The target is an anti-sigma factor antagonist from Nocardioides, and the binder is a nanobody.

Target sequence: MSPAESDPTPDEALSFDVSIGERACVISATGDIDITTAERLRTRLLELADEGHVNQVLAFEGDVFLDSVGLGALVSIRRRLHVLGGALVLACSNDVVLRLLRLTSLDKVVAVHPTVEEALDREFAG

Starting nanobody: QVQLQESGGGLVQPGGSLRLSCAASGRGFSLFSMGWFRQAPGKGREFVASITGFEGKTDYTDSVKGRFTISRDNAKNTMYLQMNNLKPEDTATYYCARAKGFDRYRSAEDFPHWGQGTQVTVSS

The predicted pose of the binder on its target:
């Protein structure tokens, strides 16, 4: 097996970018949200919350994998944001992820919308 | 680190048209508002047009409304400025800029990232 077929490192497995607005911040994530990456995502989002950005849209861009450890991180983030008077909202149109959210009932405690535009308009209208 | 590259400037007669392009490097293009500014010799840099992140809402300075159209193609990481019915007063260096966030901005202070500029000259 060649080196080019090796699994990516944790830093390569998840990428995310942050844009901060008046009504919310948007975090765009691509890659794996699992045991190797979930803590990095959780740490960054909670740092944003501690800076006062308590209304957060987490957008799943491109190919995204989410397992039970990743789901746990999302629940933890949501709980903290709620305590701070804010909310976690998901923007996702990936059918595999949407089915997972439905099966685990996370969609009943976190609002899910197909696009960032709709999430912002429905949940954090200015 | 984001880098912005303008193209499409040139010399054109009054009443003519030009289309400027701004190619952005890196990921996350759609997360940020984008803008066009211009600077004529001896003058400060002035706001021309902007387009918000995500929602794509447009904004224009009064002197270009109805003549200029800003747009973006997030799949190509590119922003455009279609300039019609050009006037000598439009002569300037045009700069592409990326904003600090996804809201509507008009002030250069809200755009931390800039291209090198492209010259537009409108003369008889």

Structures and outcomes here were all computed, not measured, so any binding effect described below is a prediction and could be wrong. Numbering simply runs along each chain as shown, not by an antibody scheme.

### Candidate 1: Glu55Leu/Gly101Pro

Against the target, the Glu55Leu/Gly101Pro variant was predicted to perform far worse than the running best, which at this point was the starting design. Glu55, in CDR2, had formed a salt bridge with the target's Arg23 and packed against the target's Glu117. Gly101, in CDR3, only came near the target's Ser19 and Ile20. With both substitutions in place, the model no longer settled on a trustworthy placement. Leucine has no charge to offer Arg23, which may have contributed, but the pair can't be separated. The starting design was kept.

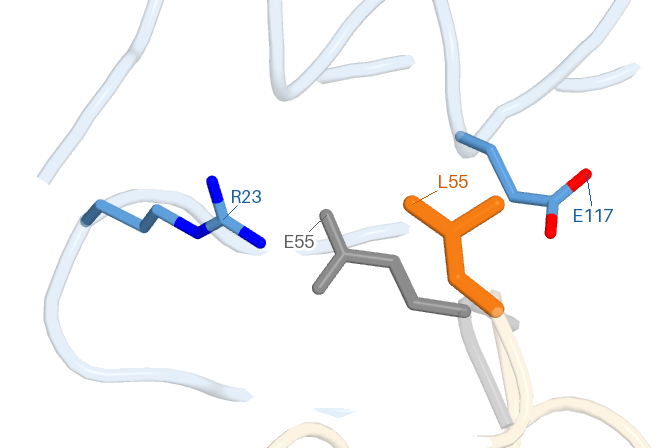
Glu55Leu laid onto the earlier design's pose, near target residues Arg23 and Glu117; the old side chain is gray, the new one orange and the target's residues blue. These views use one predicted model apiece and draw its polar contacts as dashes; the discussion ignores those that don't recur across predictions.

### Candidate 2: Phe54Gln/Gly101Leu

Looking at Phe54Gln/Gly101Leu, the predicted binding verdict was strongly unfavorable. Phe54, in CDR2, had packed against the target's Val26 and Val116, while Gly101 made only marginal contact. The model could not dock the variant convincingly. A likely factor is that glutamine is polar and suits a valine-lined patch less well than phenylalanine, though Gly101Leu could equally be to blame. The starting design remained the running best.

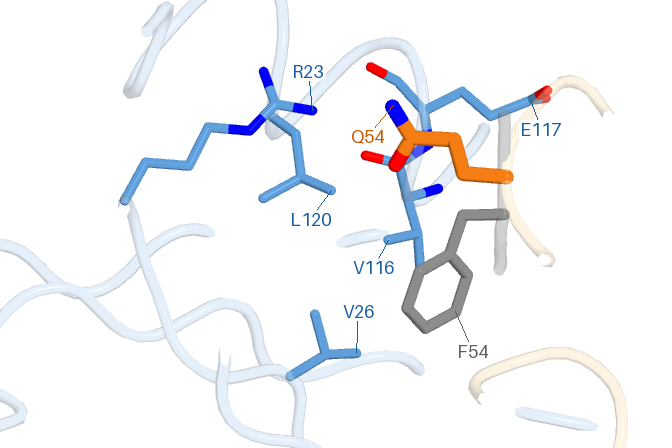
Phe54Gln laid onto the earlier design's pose, near target residues Arg23, Val26, Val116, Glu117 and Leu120.

### Candidate 3: Phe32Trp/Tyr105Ala

Here Phe32Trp/Tyr105Ala was examined, and predicted binding to the target was essentially unaffected by it. Phe32, in CDR1, had packed on the target's Ser19; Trp32 kept that and added Asp17. Tyr105, in CDR3, had little contact to lose, and Ala105 made none that lasted. Elsewhere, binder residues Lys100 and Phe102 gained backbone hydrogen bonds to Ile20 and Ser19, while Arg27 and Glu55 lost packing on Asp17 and Glu117. These gains and losses may have roughly cancelled. With no clear gain, the substitutions were not carried forward.

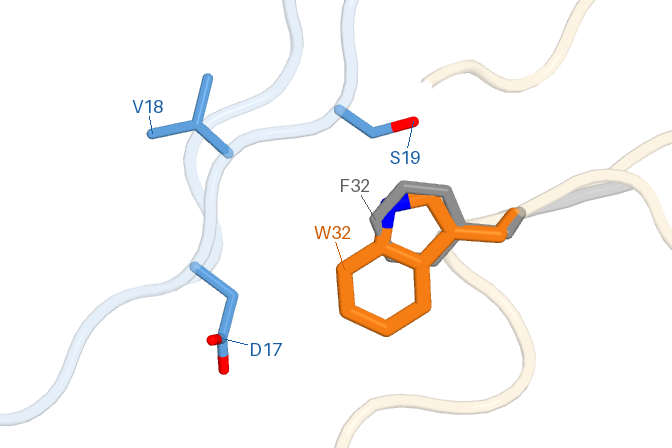
Phe32Trp beside target residues Asp17, Val18 and Ser19.

### Candidate 4: Arg27Trp/Phe102His

Relative to the running best, Arg27Trp/Phe102His made the binder a roughly equivalent one, by prediction. Arg27, in CDR1, had a salt bridge with the target's Asp17; Trp27 packed on Thr30 instead. Phe102, in CDR3, had packed broadly across Ser19, Ile20, Gly21, Ala24, Val26 and Leu120. His102 covered less of that surface but hydrogen-bonded with Ser19, Ile20 and Ala24. The binder also shifted on the target, so a residue-by-residue accounting is unreliable. One reading is that new polar contacts offset the lost packing. The starting design stayed in place.

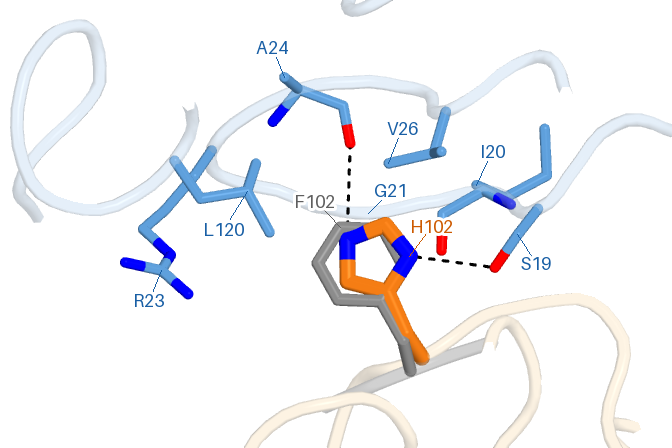
Phe102His near target residues Ser19, Ile20, Gly21, Arg23, Ala24, Val26 and Leu120.

### Candidate 5: Lys100Arg/Phe102Tyr

Against the target, the Lys100Arg/Phe102Tyr variant was predicted to perform better than the running best. Tyr102 kept most of the packing Phe102 had, on Ser19, Ile20, Gly21, Val26 and Leu120, and its side chain added a hydrogen bond to the backbone of the target's Ala24. Its own backbone also bonded to Ser19. Arg100, next to it in CDR3, gained a backbone-to-backbone hydrogen bond with Ile20, where Lys100 had been only marginally involved. Tyrosine's hydroxyl probably helped, since it adds polarity without giving up the aromatic ring, but the share due to Arg100 is unknown. Both substitutions were carried forward.

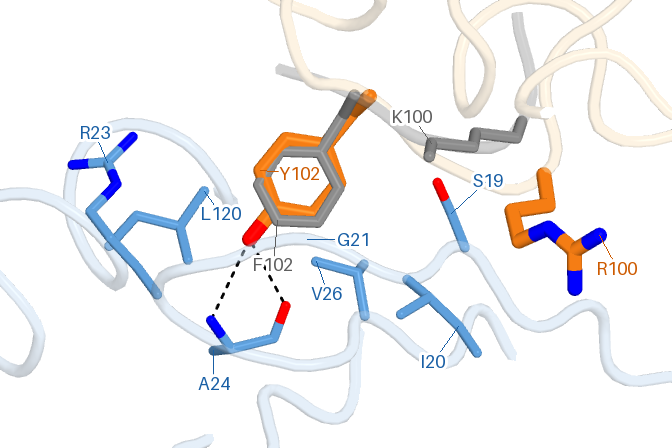
Phe102Tyr and Lys100Arg near target residues Ser19, Ile20, Gly21, Arg23, Ala24, Val26 and Leu120.

### Candidate 6: Leu31Ile/Phe54Ile/Glu55Arg

Looking at Leu31Ile/Phe54Ile/Glu55Arg, the predicted binding verdict was favorable. In the running best, Glu55 sat near the target's Asp121, negative against negative. Arg55 instead formed salt bridges with Glu117 and Asp121. Ile54 kept packing on Val116 and Glu117 but gave up Val26, while Ile31, in CDR1, kept its backbone hydrogen bond to Ser19 and picked up packing on Val26. The charge reversal at position 55 is the most obvious explanation, although three substitutions arrived together. All three were carried forward.

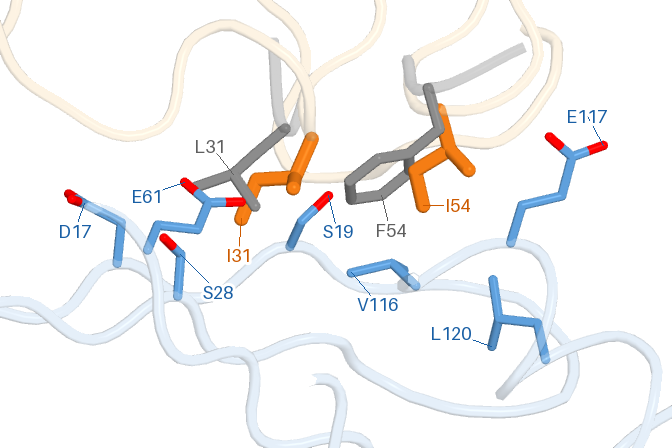
Leu31Ile and Phe54Ile near target residues Asp17, Ser19, Ser28, Glu61, Val116, Glu117 and Leu120.

### Candidate 7: Gly28Asp/Arg55Pro

Here Gly28Asp/Arg55Pro was examined, and predicted binding to the target was greatly diminished by it. Arg55 had been paired with Glu117 and Asp121, and proline cannot form a salt bridge. Gly28, in CDR1, sat at the edge of the contact near the target's Asp17, Ser28 and Glu61, where an aspartate would bring more negative charge. The model found no placement it could stand behind. Loss of the arginine's charge is a plausible cause, but Gly28Asp may have added to it. The running best was unchanged.

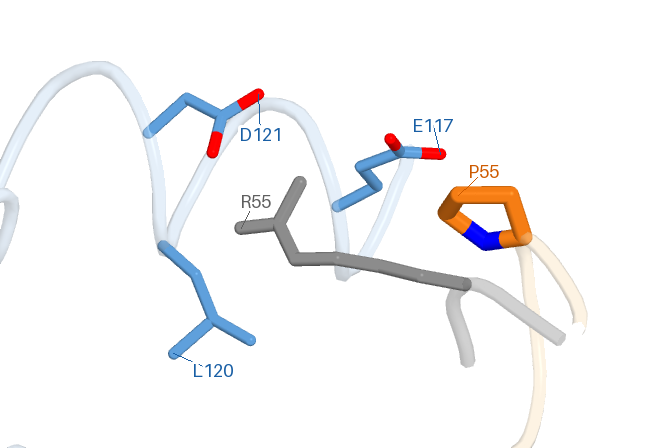
Arg55Pro laid onto the earlier design's pose, near target residues Glu117, Leu120 and Asp121.

### Candidate 8: Phe32Trp/Tyr102Pro

Relative to the running best, Phe32Trp/Tyr102Pro made the binder a far poorer one, by prediction. Tyr102 had been in the middle of things, packing on six target residues and hydrogen-bonding with Ser19, Ile20 and Ala24. Proline has neither an aromatic ring nor a hydroxyl, and the variant's pose was not dependable. Phe32Trp had looked tolerable earlier beside a different partner, so Tyr102Pro is the likelier culprit, though this isn't isolated. Neither substitution was kept.

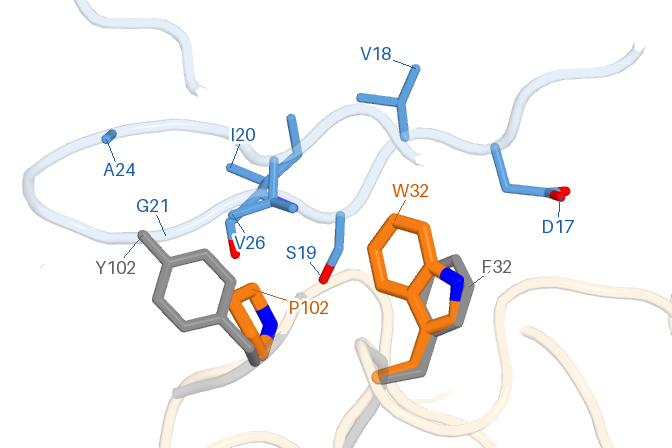
Tyr102Pro and Phe32Trp laid onto the earlier design's pose, near target residues Asp17, Val18, Ser19, Ile20, Gly21, Ala24 and Val26.

### Candidate 9: Arg27Asn/Asp103Glu

Against the target, the Arg27Asn/Asp103Glu variant was predicted to perform better than the running best. Arg27 had packed on and hydrogen-bonded to the target's Ser15; Asn27 made only loose contact there. Asp103, in CDR3, had packed on Gly21 and bonded to the backbone of Glu22. Glu103 held that bond and packed on Glu22 as well, despite the two like charges being close. The longer side chain's extra reach may explain the gain, but Arg27Asn came with it. Both were carried forward.

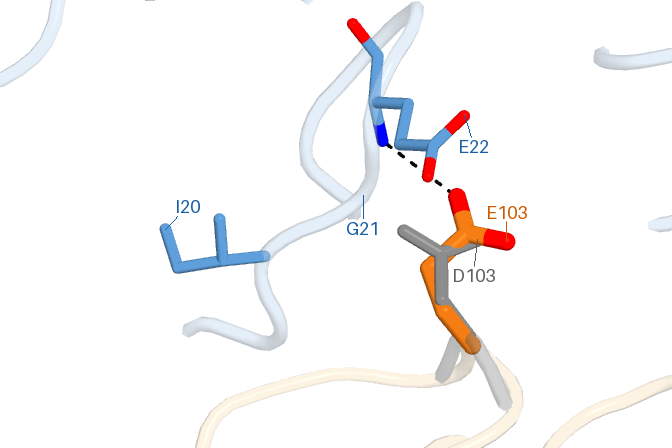
Asp103Glu near target residues Ile20, Gly21 and Glu22.

### Candidate 10: Arg55Lys/Arg100Gly/Tyr102Ser

Looking at Arg55Lys/Arg100Gly/Tyr102Ser, the predicted binding verdict was strongly unfavorable. Lysine keeps the positive charge at position 55, so that change looks the mildest on paper. Serine at 102 is small and has no ring to cover Ile20, Val26 and Leu120, which is probably a large part of the problem. No reliable pose emerged, and with three substitutions together the blame can't be assigned. The running best stood.

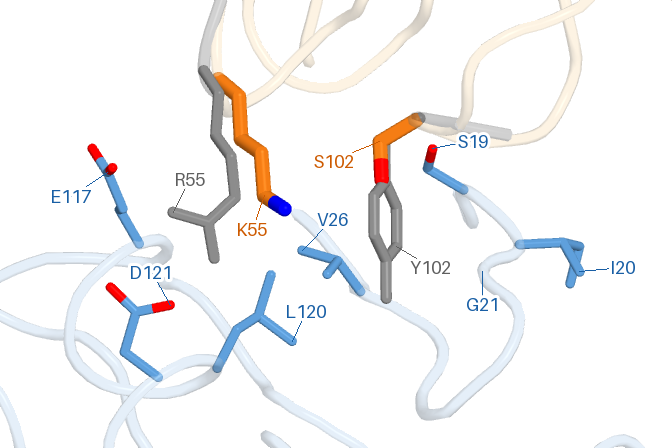
Tyr102Ser and Arg55Lys laid onto the earlier design's pose, near target residues Ser19, Ile20, Gly21, Val26, Glu117, Leu120 and Asp121.

### Candidate 11: Ile31Tyr/Phe32Leu/Glu103Gln

Here Ile31Tyr/Phe32Leu/Glu103Gln was examined, and predicted binding to the target was greatly diminished by it. Ile31 had packed on Ser19, Val26 and Ser28, Phe32 on Asp17, Val18 and Ser19, and Glu103 on Gly21 and Glu22. The model lost confidence in the whole arrangement. Tyrosine is much bulkier than isoleucine and may not fit the same space, but any of the three could be responsible. None was kept.

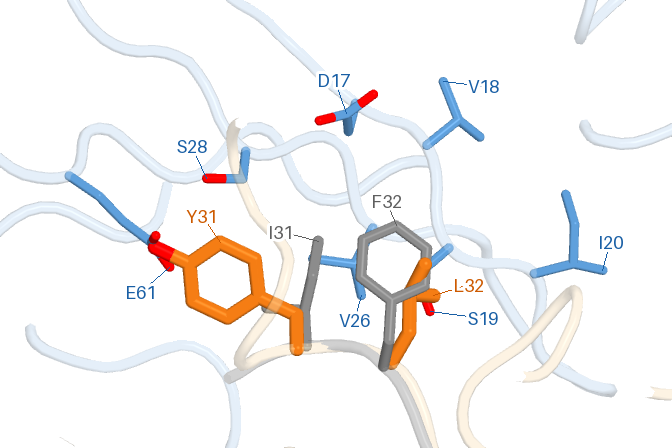
Ile31Tyr and Phe32Leu laid onto the earlier design's pose, near target residues Asp17, Val18, Ser19, Ile20, Val26, Ser28 and Glu61.

### Candidate 12: Asn27Arg/Glu103Gly

Relative to the running best, Asn27Arg/Glu103Gly made the binder a far poorer one, by prediction. Arg27 packed on Ser15 again, as it had before candidate 9. Gly103, with no side chain, lost the packing on Gly21 and Glu22 and the hydrogen bond to Glu22's backbone. Since arginine at 27 had been part of an earlier running best, the loss at 103 seems the more likely cause, though it wasn't tested alone. The running best stayed.

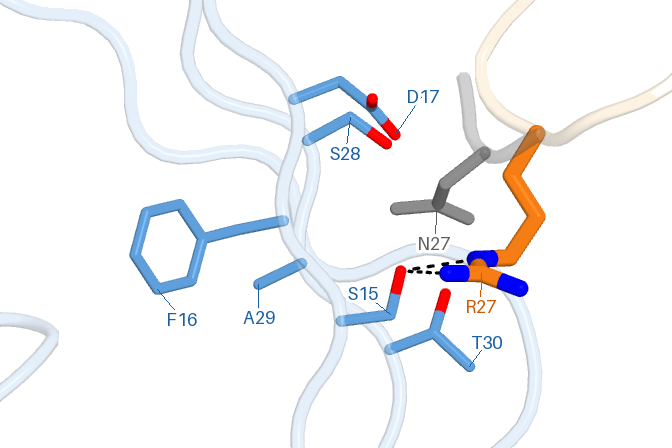
Asn27Arg near target residues Ser15, Phe16, Asp17, Ser28, Ala29 and Thr30.

### Candidate 13: Arg55Glu/Arg100Asp/Tyr102Phe

Against the target, the Arg55Glu/Arg100Asp/Tyr102Phe variant was predicted to perform far worse than the running best. Glu55 still packed on Glu117, but now sat as a like charge beside it and Asp121. Phe102 kept the packing and lost the side-chain hydrogen bond to Ala24's backbone. Asp100 kept the backbone bond with Ile20, while Tyr105 lost its hydrogen bond to Ile20's backbone. Charge repulsion at position 55 is a reasonable suspect. The variant was dropped.

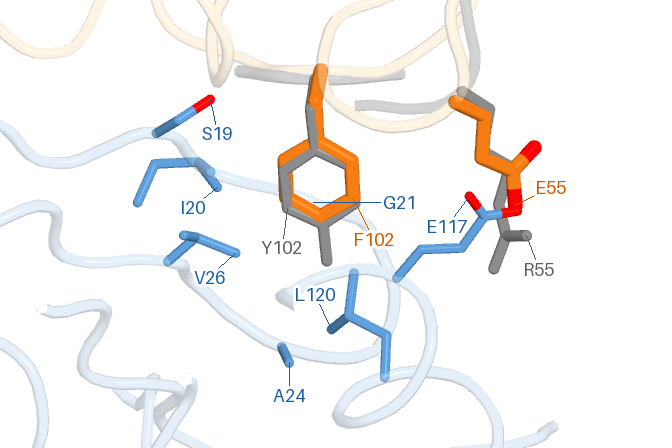
Tyr102Phe and Arg55Glu near target residues Ser19, Ile20, Gly21, Ala24, Val26, Glu117 and Leu120.

### Candidate 14: Arg55Glu/Tyr102Phe

Looking at Arg55Glu/Tyr102Phe, the predicted binding verdict was unfavorable, though less severely than for candidate 13. Glu55 found a salt bridge with Arg23 but remained close to Glu117 and Asp121, and Phe102 again lacked the bond to Ala24. This is the previous candidate without Arg100Asp, so the comparison suggests that aspartate at 100 did harm of its own. Its direct contact was unchanged, so the contacts don't clearly say why. The running best held.

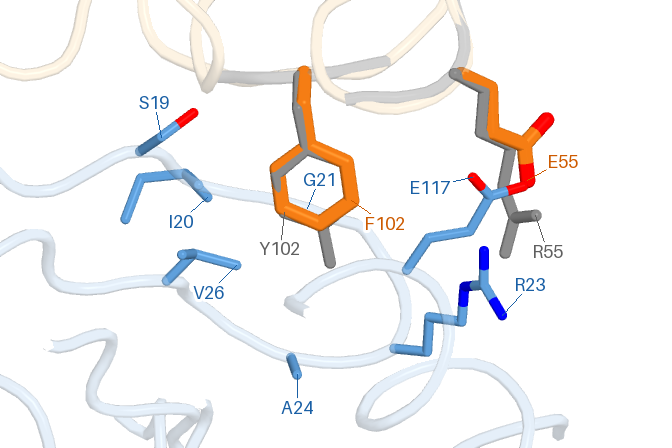
Tyr102Phe and Arg55Glu near target residues Ser19, Ile20, Gly21, Arg23, Ala24, Val26 and Glu117.

### Candidate 15: Asn27Thr/Gly101Thr

Here Asn27Thr/Gly101Thr was examined, and predicted binding to the target was greatly diminished by it. Both residues had made only slight contact, Asn27 near Ser15, Asp17 and Thr30, and Gly101 near Ser19 and Ile20. Even so, the variant had no convincing placement. Lost contacts don't account for that; a side chain at 101 may simply be too much bulk there. The substitutions were rejected.

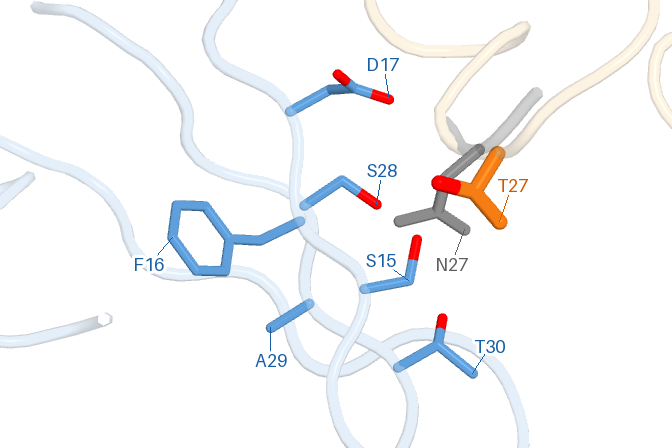
Asn27Thr laid onto the earlier design's pose, near target residues Ser15, Phe16, Asp17, Ser28, Ala29 and Thr30.

### Where it ended up

The overall best was the design from candidate 9, predicted to be far better than the starting nanobody. It carries Arg27Asn, Leu31Ile, Phe54Ile, Glu55Arg, Lys100Arg, Phe102Tyr and Asp103Glu.

Final sequence: QVQLQESGGGLVQPGGSLRLSCAASGNGFSIFSMGWFRQAPGKGREFVASITGIRGKTDYTDSVKGRFTISRDNAKNTMYLQMNNLKPEDTATYYCARARGYERYRSAEDFPHWGQGTQVTVSS

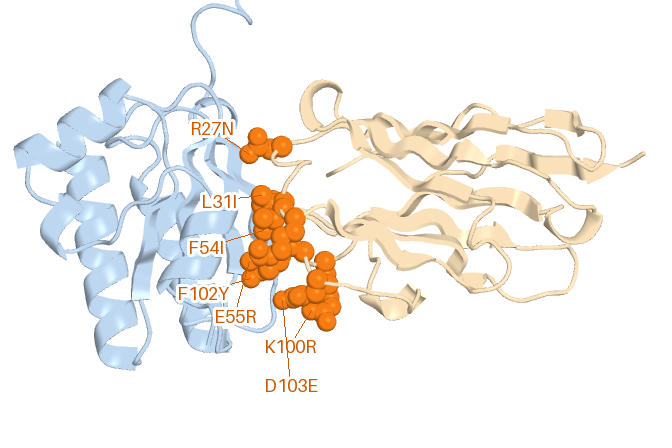
The whole final complex, with the target pale blue, the binder pale orange, and the side chains that differ from the start shown as orange spheres.

### What this target wants from a binder

The predictions favor a CDR3 centered on an aromatic residue at 102. Tyrosine looked best, combining packing over Ile20, Val26 and Leu120 with a hydrogen bond to Ala24's backbone; proline and serine appeared only in variants that failed badly. Next to it, arginine at 100 is favored and aspartate is best avoided. Glutamate at 103 appeared in the best design, while glycine and glutamine featured in poor ones. Gly101 is best left alone: proline, leucine and threonine each coincided with a large predicted loss, always alongside another change.

In CDR2, position 55 faces the acidic Glu117 and Asp121, so arginine makes sense, and leucine, proline or a return to glutamate does not. Lysine remains unresolved. Position 54 seems to want a hydrophobic side chain, not glutamine. In CDR1, isoleucine at 31 and phenylalanine at 32 suit the surface around Ser19, with tyrosine at 31 and leucine at 32 both under suspicion from one shared failure. Position 27 is less clear, since its substitutions always came with others. Most of these lessons rest on combined changes, so single substitutions would be the natural way to firm them up.